Designing a nanobody against a RelE/ParE family toxin

The target was a type II toxin-antitoxin system RelE/ParE family toxin: MAKITIKPQALSQFDEIVKSVIEFTGFETSGIRLQSDIFDKIEQIAFMPLSGRAREDGTRETFVRRYRIVYDYDRQADEVIILAIIHSSRLYPRL

The starting nanobody, numbered sequentially along its chain, was: DVQLVESGGGLVQPGGSLRLSCAASESIAGIKFLAWYRQGPGEQRELVAVILSRGFTIYADSVKGRFTISRDNAKNMVYLLMSNLRPEDTAVYYCNRGSSSPWGQGTQVTVSS

Here is the predicted structure of the unmutated complex.
Amino acid sequence: MAKITIKPQALSQFDEIVKSVIEFTGFETSGIRLQSDIFDKIEQIAFMPLSGRAREDGTRETFVRRYRIVYDYDRQADEVIILAIIHSSRLYPRL
Amino acid sequence: DVQLVESGGGLVQPGGSLRLSCAASESIAGIKFLAWYRQGPGEQRELVAVILSRGFTIYADSVKGRFTISRDNAKNMVYLLMSNLRPEDTAVYYCNRGSSSPWGQGTQVTVSS
Repeated sequence: MAKITIKPQALSQFDEIVKSVIEFTGFETSGIRLQSDIFDKIEQIAFMPLSGRAREDGTRETFVRRYRIVYDYDRQADEVIILAIIHSSRLYPRL
Repeated sequence: DVQLVESGGGLVQPGGSLRLSCAASESIAGIKFLAWYRQGPGEQRELVAVILSRGFTIYADSVKGRFTISRDNAKNMVYLLMSNLRPEDTAVYYCNRGSSSPWGQGTQVTVSS
């Protein structure tokens, strides 16, 4: 399985997403479930780093619920870097 | 519910090492998500490291290669081994099973020459 590192921007986005879901639904269990689903997807990326859709800028993307996980995969190091966790309707800044 | 109590913090010089401990009041064997967080002066709490029930670990980029999270289900302990510490690692460190769980008092780590 690949090593996983999460960039500060992606961590901030993840925290905001979980907080927003709890605030919108009024249920902490909604946030716990989302946290688990996102990290289960990240574990799946570590197992199959090439499973995400290749993007034009060389990064990859995959989805969990309504969220997009944008990551980079270094084949030589067998390492995944999580670059962004954002709502699926939102464009990643590099286009 | 499970209470998690942090310990092992202290004052350490840059480049130093420290091991944080997190003692659980009940079995952690069935707890899927265990993590260390930290909150620096005037900052928001941030995730540092995650360990899942099957032993898979995930790290924040800022601590990659310097910190190691581990869990000992037999002893109901979670650990954070910190090496090559930097002043920016100064924070109160918290062990938690997710953002919705009650936070403990934390353990202060201060990295200063």

Nothing was measured experimentally; all structures and binding effects were computational predictions.

The first candidate was Phe33→Tyr + Ser100→Pro. In the binder, Phe33 of CDR1 rested against target Gln35 and Phe39, and Ser100 of CDR3 against target Glu28. The prediction: essentially no change in binding, so the starting design remained the current lead. Tyr33 kept only the Phe39 contact, while Pro100 reached target Ile22, Glu28 and Ile32. A gain at one site may have offset a loss at the other.

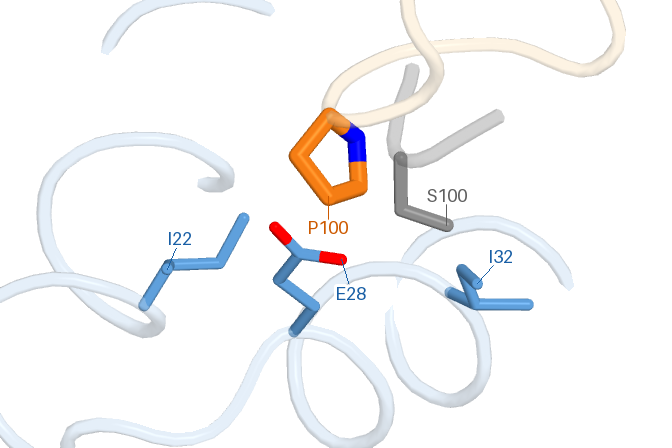
Ser100→Pro, with the old side chain in gray, the new one in orange, and target Ile22, Glu28 and Ile32 in blue. Here and below, any dashes link polar atoms that lie close in one sampled model; the text follows the consensus of the predictions, so the two can differ.

Val50→Met + Ser100→Tyr changed a CDR2 valine lying against target Phe39 and the serine beside target Glu28. This candidate was modelled as a looser binder than the current lead. Met50 still met Phe39, and Tyr100 touched target Val18 and Ile22 and hydrogen-bonded to the Asp15 backbone. These contacts did not explain the decline.

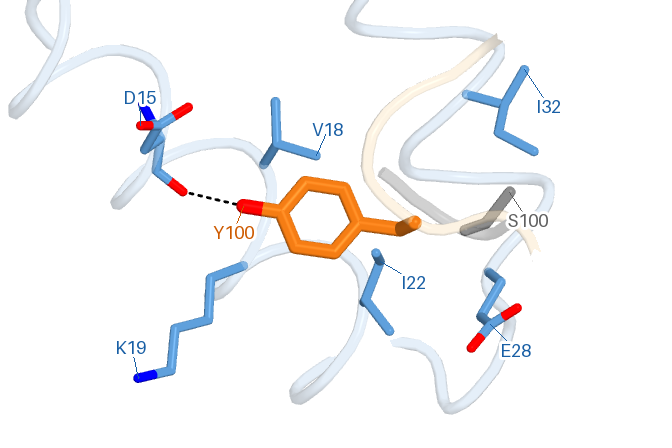
Ser100→Tyr with target Asp15, Val18, Ile22 and Glu28.

Lys32→Tyr + Ile58→Gln replaced a CDR1 lysine salt-bridged to target Asp40 and a CDR2 isoleucine nestled among target Ile4, Ile6 and Phe39. The predicted interface was far worse than the current lead's, and the binder could not be placed reliably. Losing a charge pair or putting an amide into a hydrophobic patch could each have been responsible.

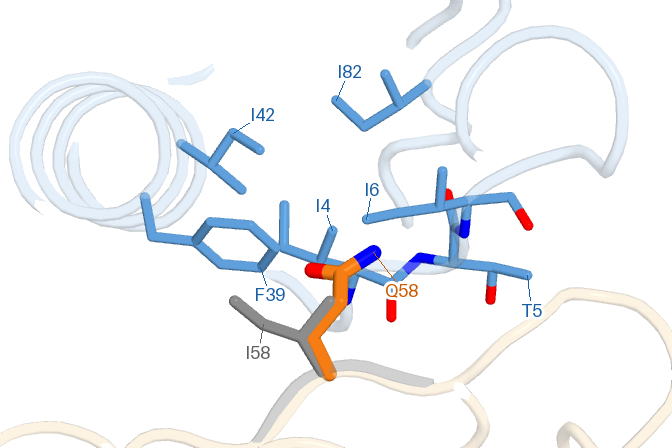
Ile58→Gln, laid onto the earlier design's pose, with target Ile4, Ile6 and Phe39.

Phe33→Pro + Ser100→Pro revisited the ring against target Gln35 and Phe39 and the serine by target Glu28. Incorporating both was expected to reduce affinity. No dependable pose emerged. Since Pro100 had been tolerated alongside Tyr33, suspicion fell on Pro33, which may have distorted CDR1.

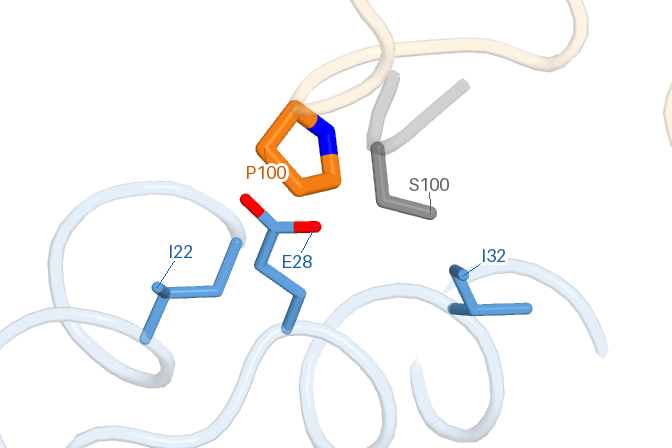
Ser100→Pro with target Ile22, Glu28 and Ile32.

Phe33→Glu + Leu52→Pro altered that same ring and a CDR2 leucine touching target Glu43. The computed result: a far worse binder, with no trustworthy placement. Proline lacks a backbone NH and may have disrupted CDR2, although its effect could not be separated from the glutamate's.

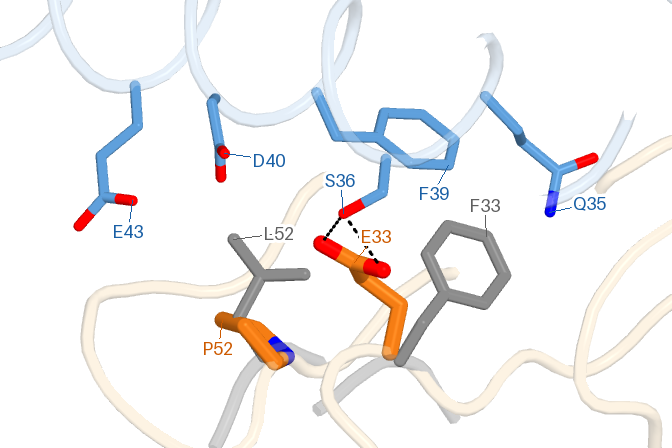
Phe33→Glu + Leu52→Pro with target Gln35, Phe39, Asp40 and Glu43.

Phe33→Asp + Ser100→Pro again replaced the partners of target Gln35, Phe39 and Glu28. This candidate was predicted to bind more tightly and became the current lead. Asp33 touched Phe39, and the Pro100 ring lay against target Ile22, Glu28 and Ile32, a plausible fit for a partly hydrophobic surface. Nearby, binder Lys32 gained a hydrogen bond to the backbone of target Ser36, and binder Phe56 and Ile58 reached target Ile42, though contacts with target Ile4 and Thr5 thinned. With Pro100 held constant, aspartate outperformed tyrosine and proline at position 33, perhaps because a short polar residue let neighbouring loops settle without constraining the backbone.

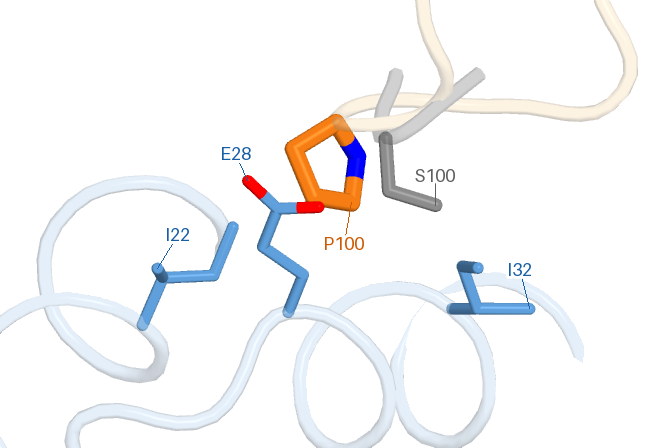
Ser100→Pro beside target Ile22, Glu28 and Ile32.

Ser99→Gly + Ser101→Lys changed two CDR3 serines, the first grazing target Val18 and Gln35, the second target Ile32. The modelled interface was about equal to the current lead's, and the pair was not kept. Gly99 only brushed Ile32, and Lys101 leaned on target Glu28 without forming a salt bridge, which apparently added little.

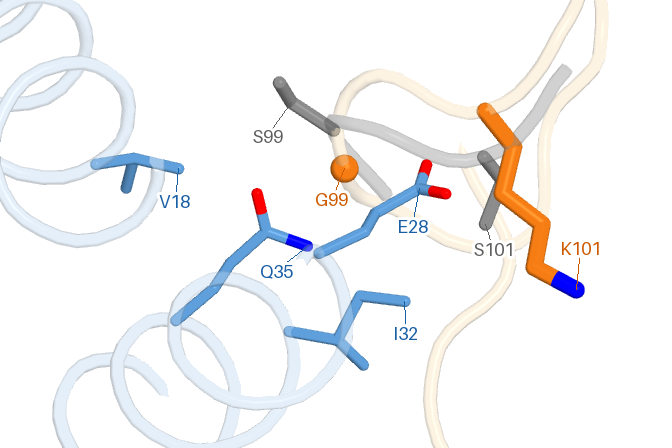
Ser99→Gly + Ser101→Lys with target Val18, Glu28, Ile32 and Gln35.

Leu52→Tyr + Ser99→Ile enlarged the leucine, which now rested on target Phe39, and the serine skimming target Val18 and Gln35. Introducing them was predicted to reduce affinity sharply. The binding geometry was uncertain, so contacts offered no explanation, though either bulky side chain might have been hard to accommodate.

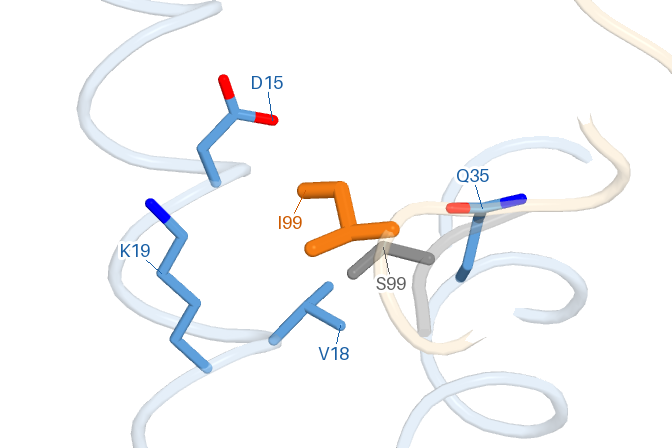
Ser99→Ile with target Asp15, Val18, Lys19 and Gln35.

Lys32→Arg + Ser99→Tyr replaced the lysine, then bonded to target Ser36 and Asp40, and the same lightly engaged serine. The prediction: a worse binder. Arg32 kept the Asp40 salt bridge but lost the hydrogen bonds to Ser36, which binder Asp33 engaged instead, and Tyr99 met target Lys19. Altered bonding around Ser36 or extra bulk in CDR3 could have accounted for the loss.

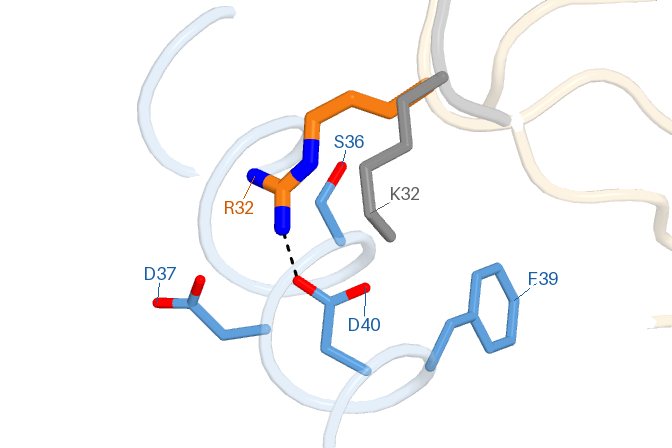
Lys32→Arg with target Ser36, Asp37, Phe39 and Asp40.

Phe56→Tyr + Pro100→Tyr changed a CDR2 ring surrounded by target Met1, Ile4, Ile42, Glu43 and Ala46, and the proline on target Ile22, Glu28 and Ile32. This candidate was computed to bind more loosely than the current lead. Tyr56 hydrogen-bonded to the backbone of target Ala2 but left Ile42. Tyr100 gave up the proline's contacts to touch target Val18 and hydrogen-bond to Asp15. The new polar bonds probably did not repay the lost packing.

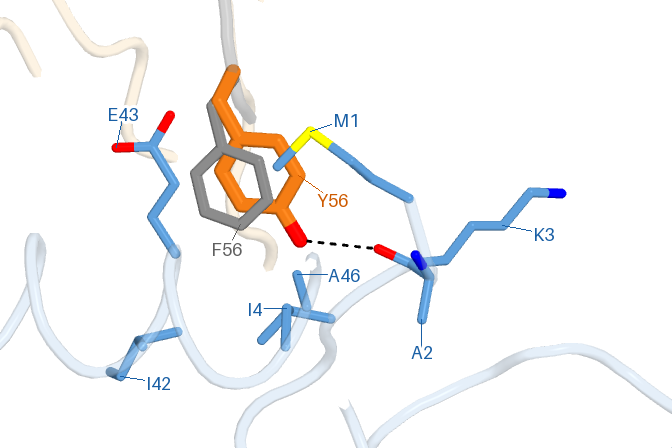
Phe56→Tyr with target Met1, Ala2, Ile4, Ile42, Glu43 and Ala46.

Leu52→Arg + Ser99→Gly exchanged the leucine on target Phe39 and the serine grazing target Val18 and Gln35. The predicted interface was far better, and this candidate became the current lead. Arg52 lay along Phe39, formed salt bridges with target Asp40 and Glu43, and hydrogen-bonded to the backbone of target Ser36 and Phe39. The backbones of binder Gly99 and Arg97 both bonded to target Gln35. A long, positive side chain seemed well matched to this acidic helix, while glycine may have let CDR3 approach more closely. Neither substitution was tested alone.

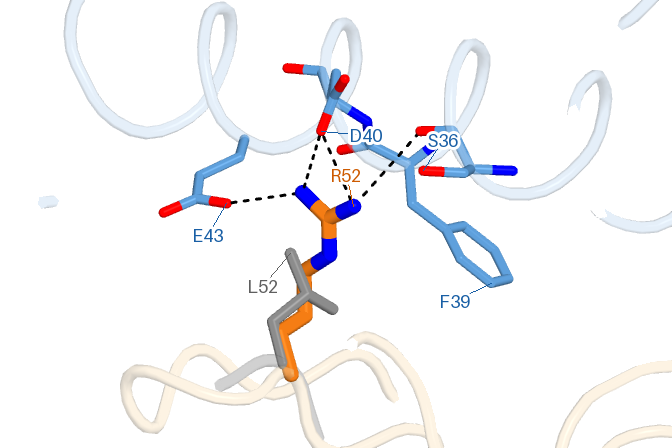
Leu52→Arg with target Ser36, Phe39, Asp40 and Glu43.

Arg52→Gly + Phe56→Val shortened the arginine bridging target Asp40 and Glu43 and the side chain against target Met1, Ile4, Glu43 and Ala46. Making both changes was expected to lower affinity. Gly52 had no lasting contact, and Val56 traded target Ile4 for Phe47. Binder Arg54 took up a salt bridge with Glu43, apparently too little to replace what had been removed.

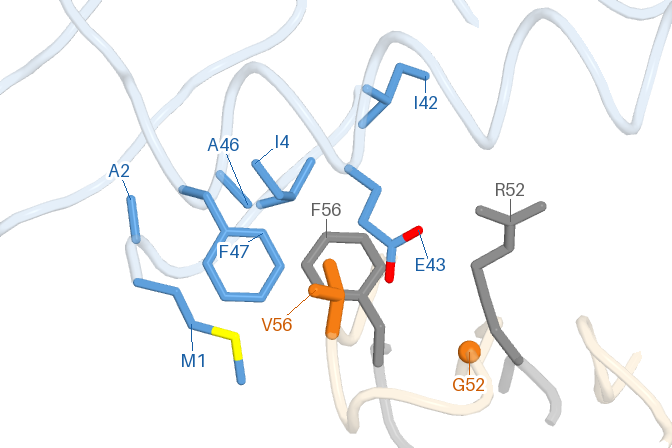
Arg52→Gly + Phe56→Val with target Met1, Ile4, Glu43, Ala46 and Phe47.

Asp33→Trp + Arg97→Ser replaced the aspartate on target Phe39 and the CDR3 arginine whose backbone bonded to target Gln35. The modelled outcome: a worse binder. Trp33 spread over target Ser36, Phe39 and Glu43 and hydrogen-bonded to Asp40, while Ser97 made no consistent contact. Binder Arg52 lost its bonds to the target backbone and its contact with Phe39, suggesting that the indole competed for its space.

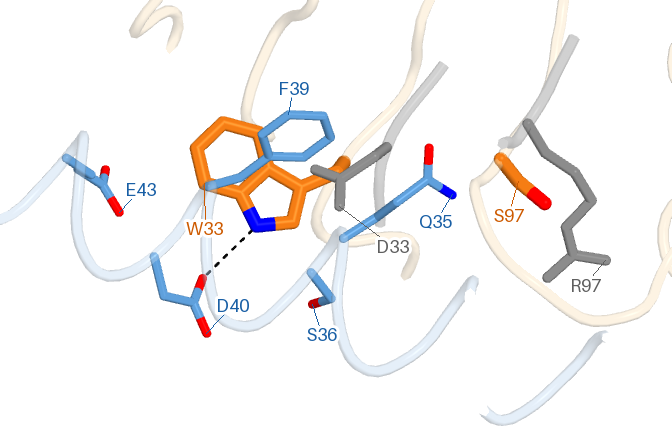
Asp33→Trp + Arg97→Ser with target Gln35, Ser36, Phe39, Asp40 and Glu43.

Lys32→His + Val50→Met changed the lysine paired with target Asp40 and the valine on target Phe39. This candidate was predicted to bind far more loosely than the current lead. Histidine, shorter and mostly uncharged, scarcely reached target Ser36 and Asp40. Met50 held Phe39, but binder Asp33 lost it. The missing salt bridge was a plausible cause, as was crowding by methionine, which had also featured in an earlier decline.

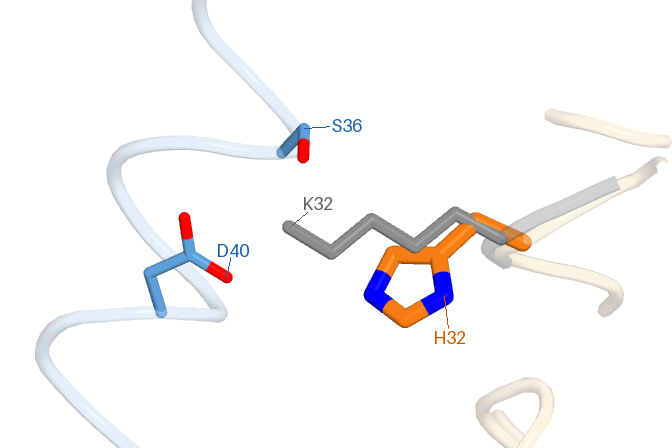
Lys32→His with target Ser36 and Asp40.

Thr57→Asn + Gly99→Lys altered a CDR2 threonine in faint contact with target Ile4 and the glycine bonded to target Gln35. The computed interface was worse than the current lead's. Asn57 stayed marginal, Lys99 merely brushed target Glu28 and Ile32, and the bonds from the CDR3 backbone to Gln35 vanished. A long side chain at position 99 had probably shifted the loop.

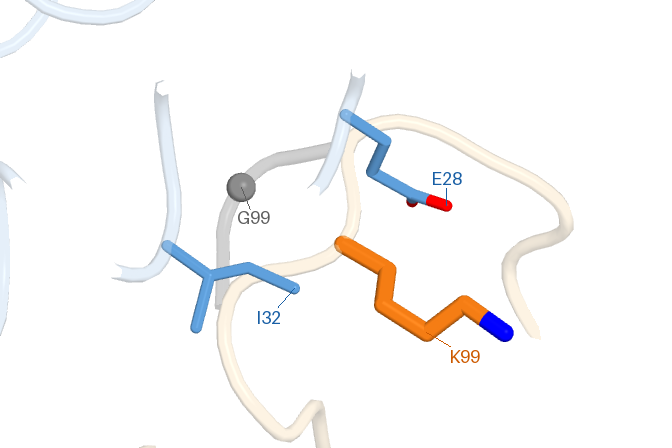
Gly99→Lys, with the old binder laid onto the new pose, near target Glu28 and Ile32.

Asp33→Ile + Pro100→Ala replaced the aspartate on target Phe39 and the proline against target Ile22, Glu28 and Ile32. Incorporating them was predicted to reduce affinity greatly. Ile33 touched target Ser36 and Phe39, while binder Arg52 lost its bond to Ser36. Ala100 retained only Ile32, and the hydrogen bonds from the CDR3 backbone rearranged. Thinner packing and disturbance of the arginine may both have contributed.

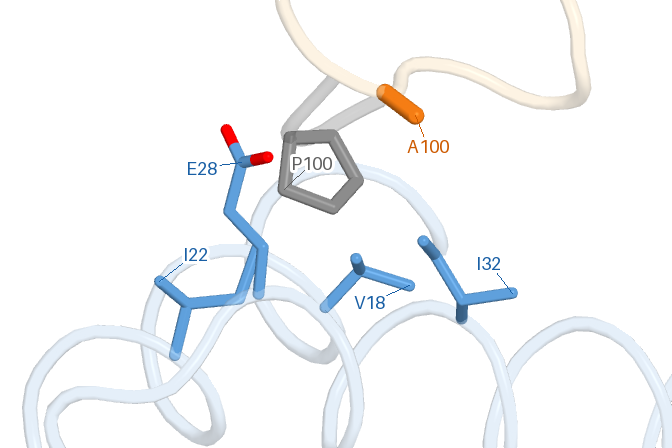
Pro100→Ala with target Val18, Ile22, Glu28 and Ile32.

The best design overall carried Phe33→Asp + Leu52→Arg + Ser99→Gly + Ser100→Pro. It had a confidently modelled interface and was predicted to bind far better than the starting nanobody.

Its sequence was: DVQLVESGGGLVQPGGSLRLSCAASESIAGIKDLAWYRQGPGEQRELVAVIRSRGFTIYADSVKGRFTISRDNAKNMVYLLMSNLRPEDTAVYYCNRGGPSPWGQGTQVTVSS

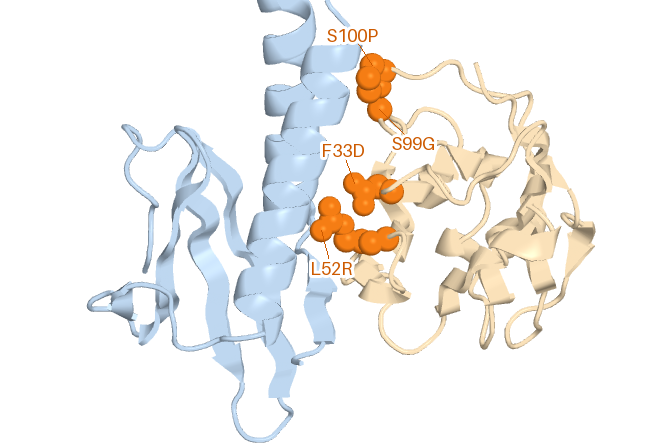
The final complex, with the target in pale blue, the binder in pale orange and the substituted side chains as orange spheres.

The predictions favored positive side chains facing the target's acidic helix, with binder Lys32 paired to Asp40 and binder Arg52 spanning Asp40 and Glu43. They favored keeping hydrophobic Val50, Phe56 and Ile58 of the binder over the patch around target Ile4, Ile6 and Phe39, with a small aspartate at binder position 33. In CDR3, the preferred combination was Gly99, whose backbone bonded to target Gln35 alongside that of binder Arg97, and Pro100 against target Ile22, Glu28 and Ile32. Binder Tyr59 and Asp61 bonded to the backbone of the target's first strand, and binder Asp61 and Lys64 formed salt bridges with target Lys7 and Glu79, although these positions were never varied.

Because substitutions came in pairs, the warnings were less certain. Poorer predicted binders carried proline at binder position 33 or 52, tryptophan or isoleucine at 33, methionine at 50, glutamine at 58, a large residue at 99, tyrosine or alanine at 100, or a replacement for Lys32, Arg52 or Phe56.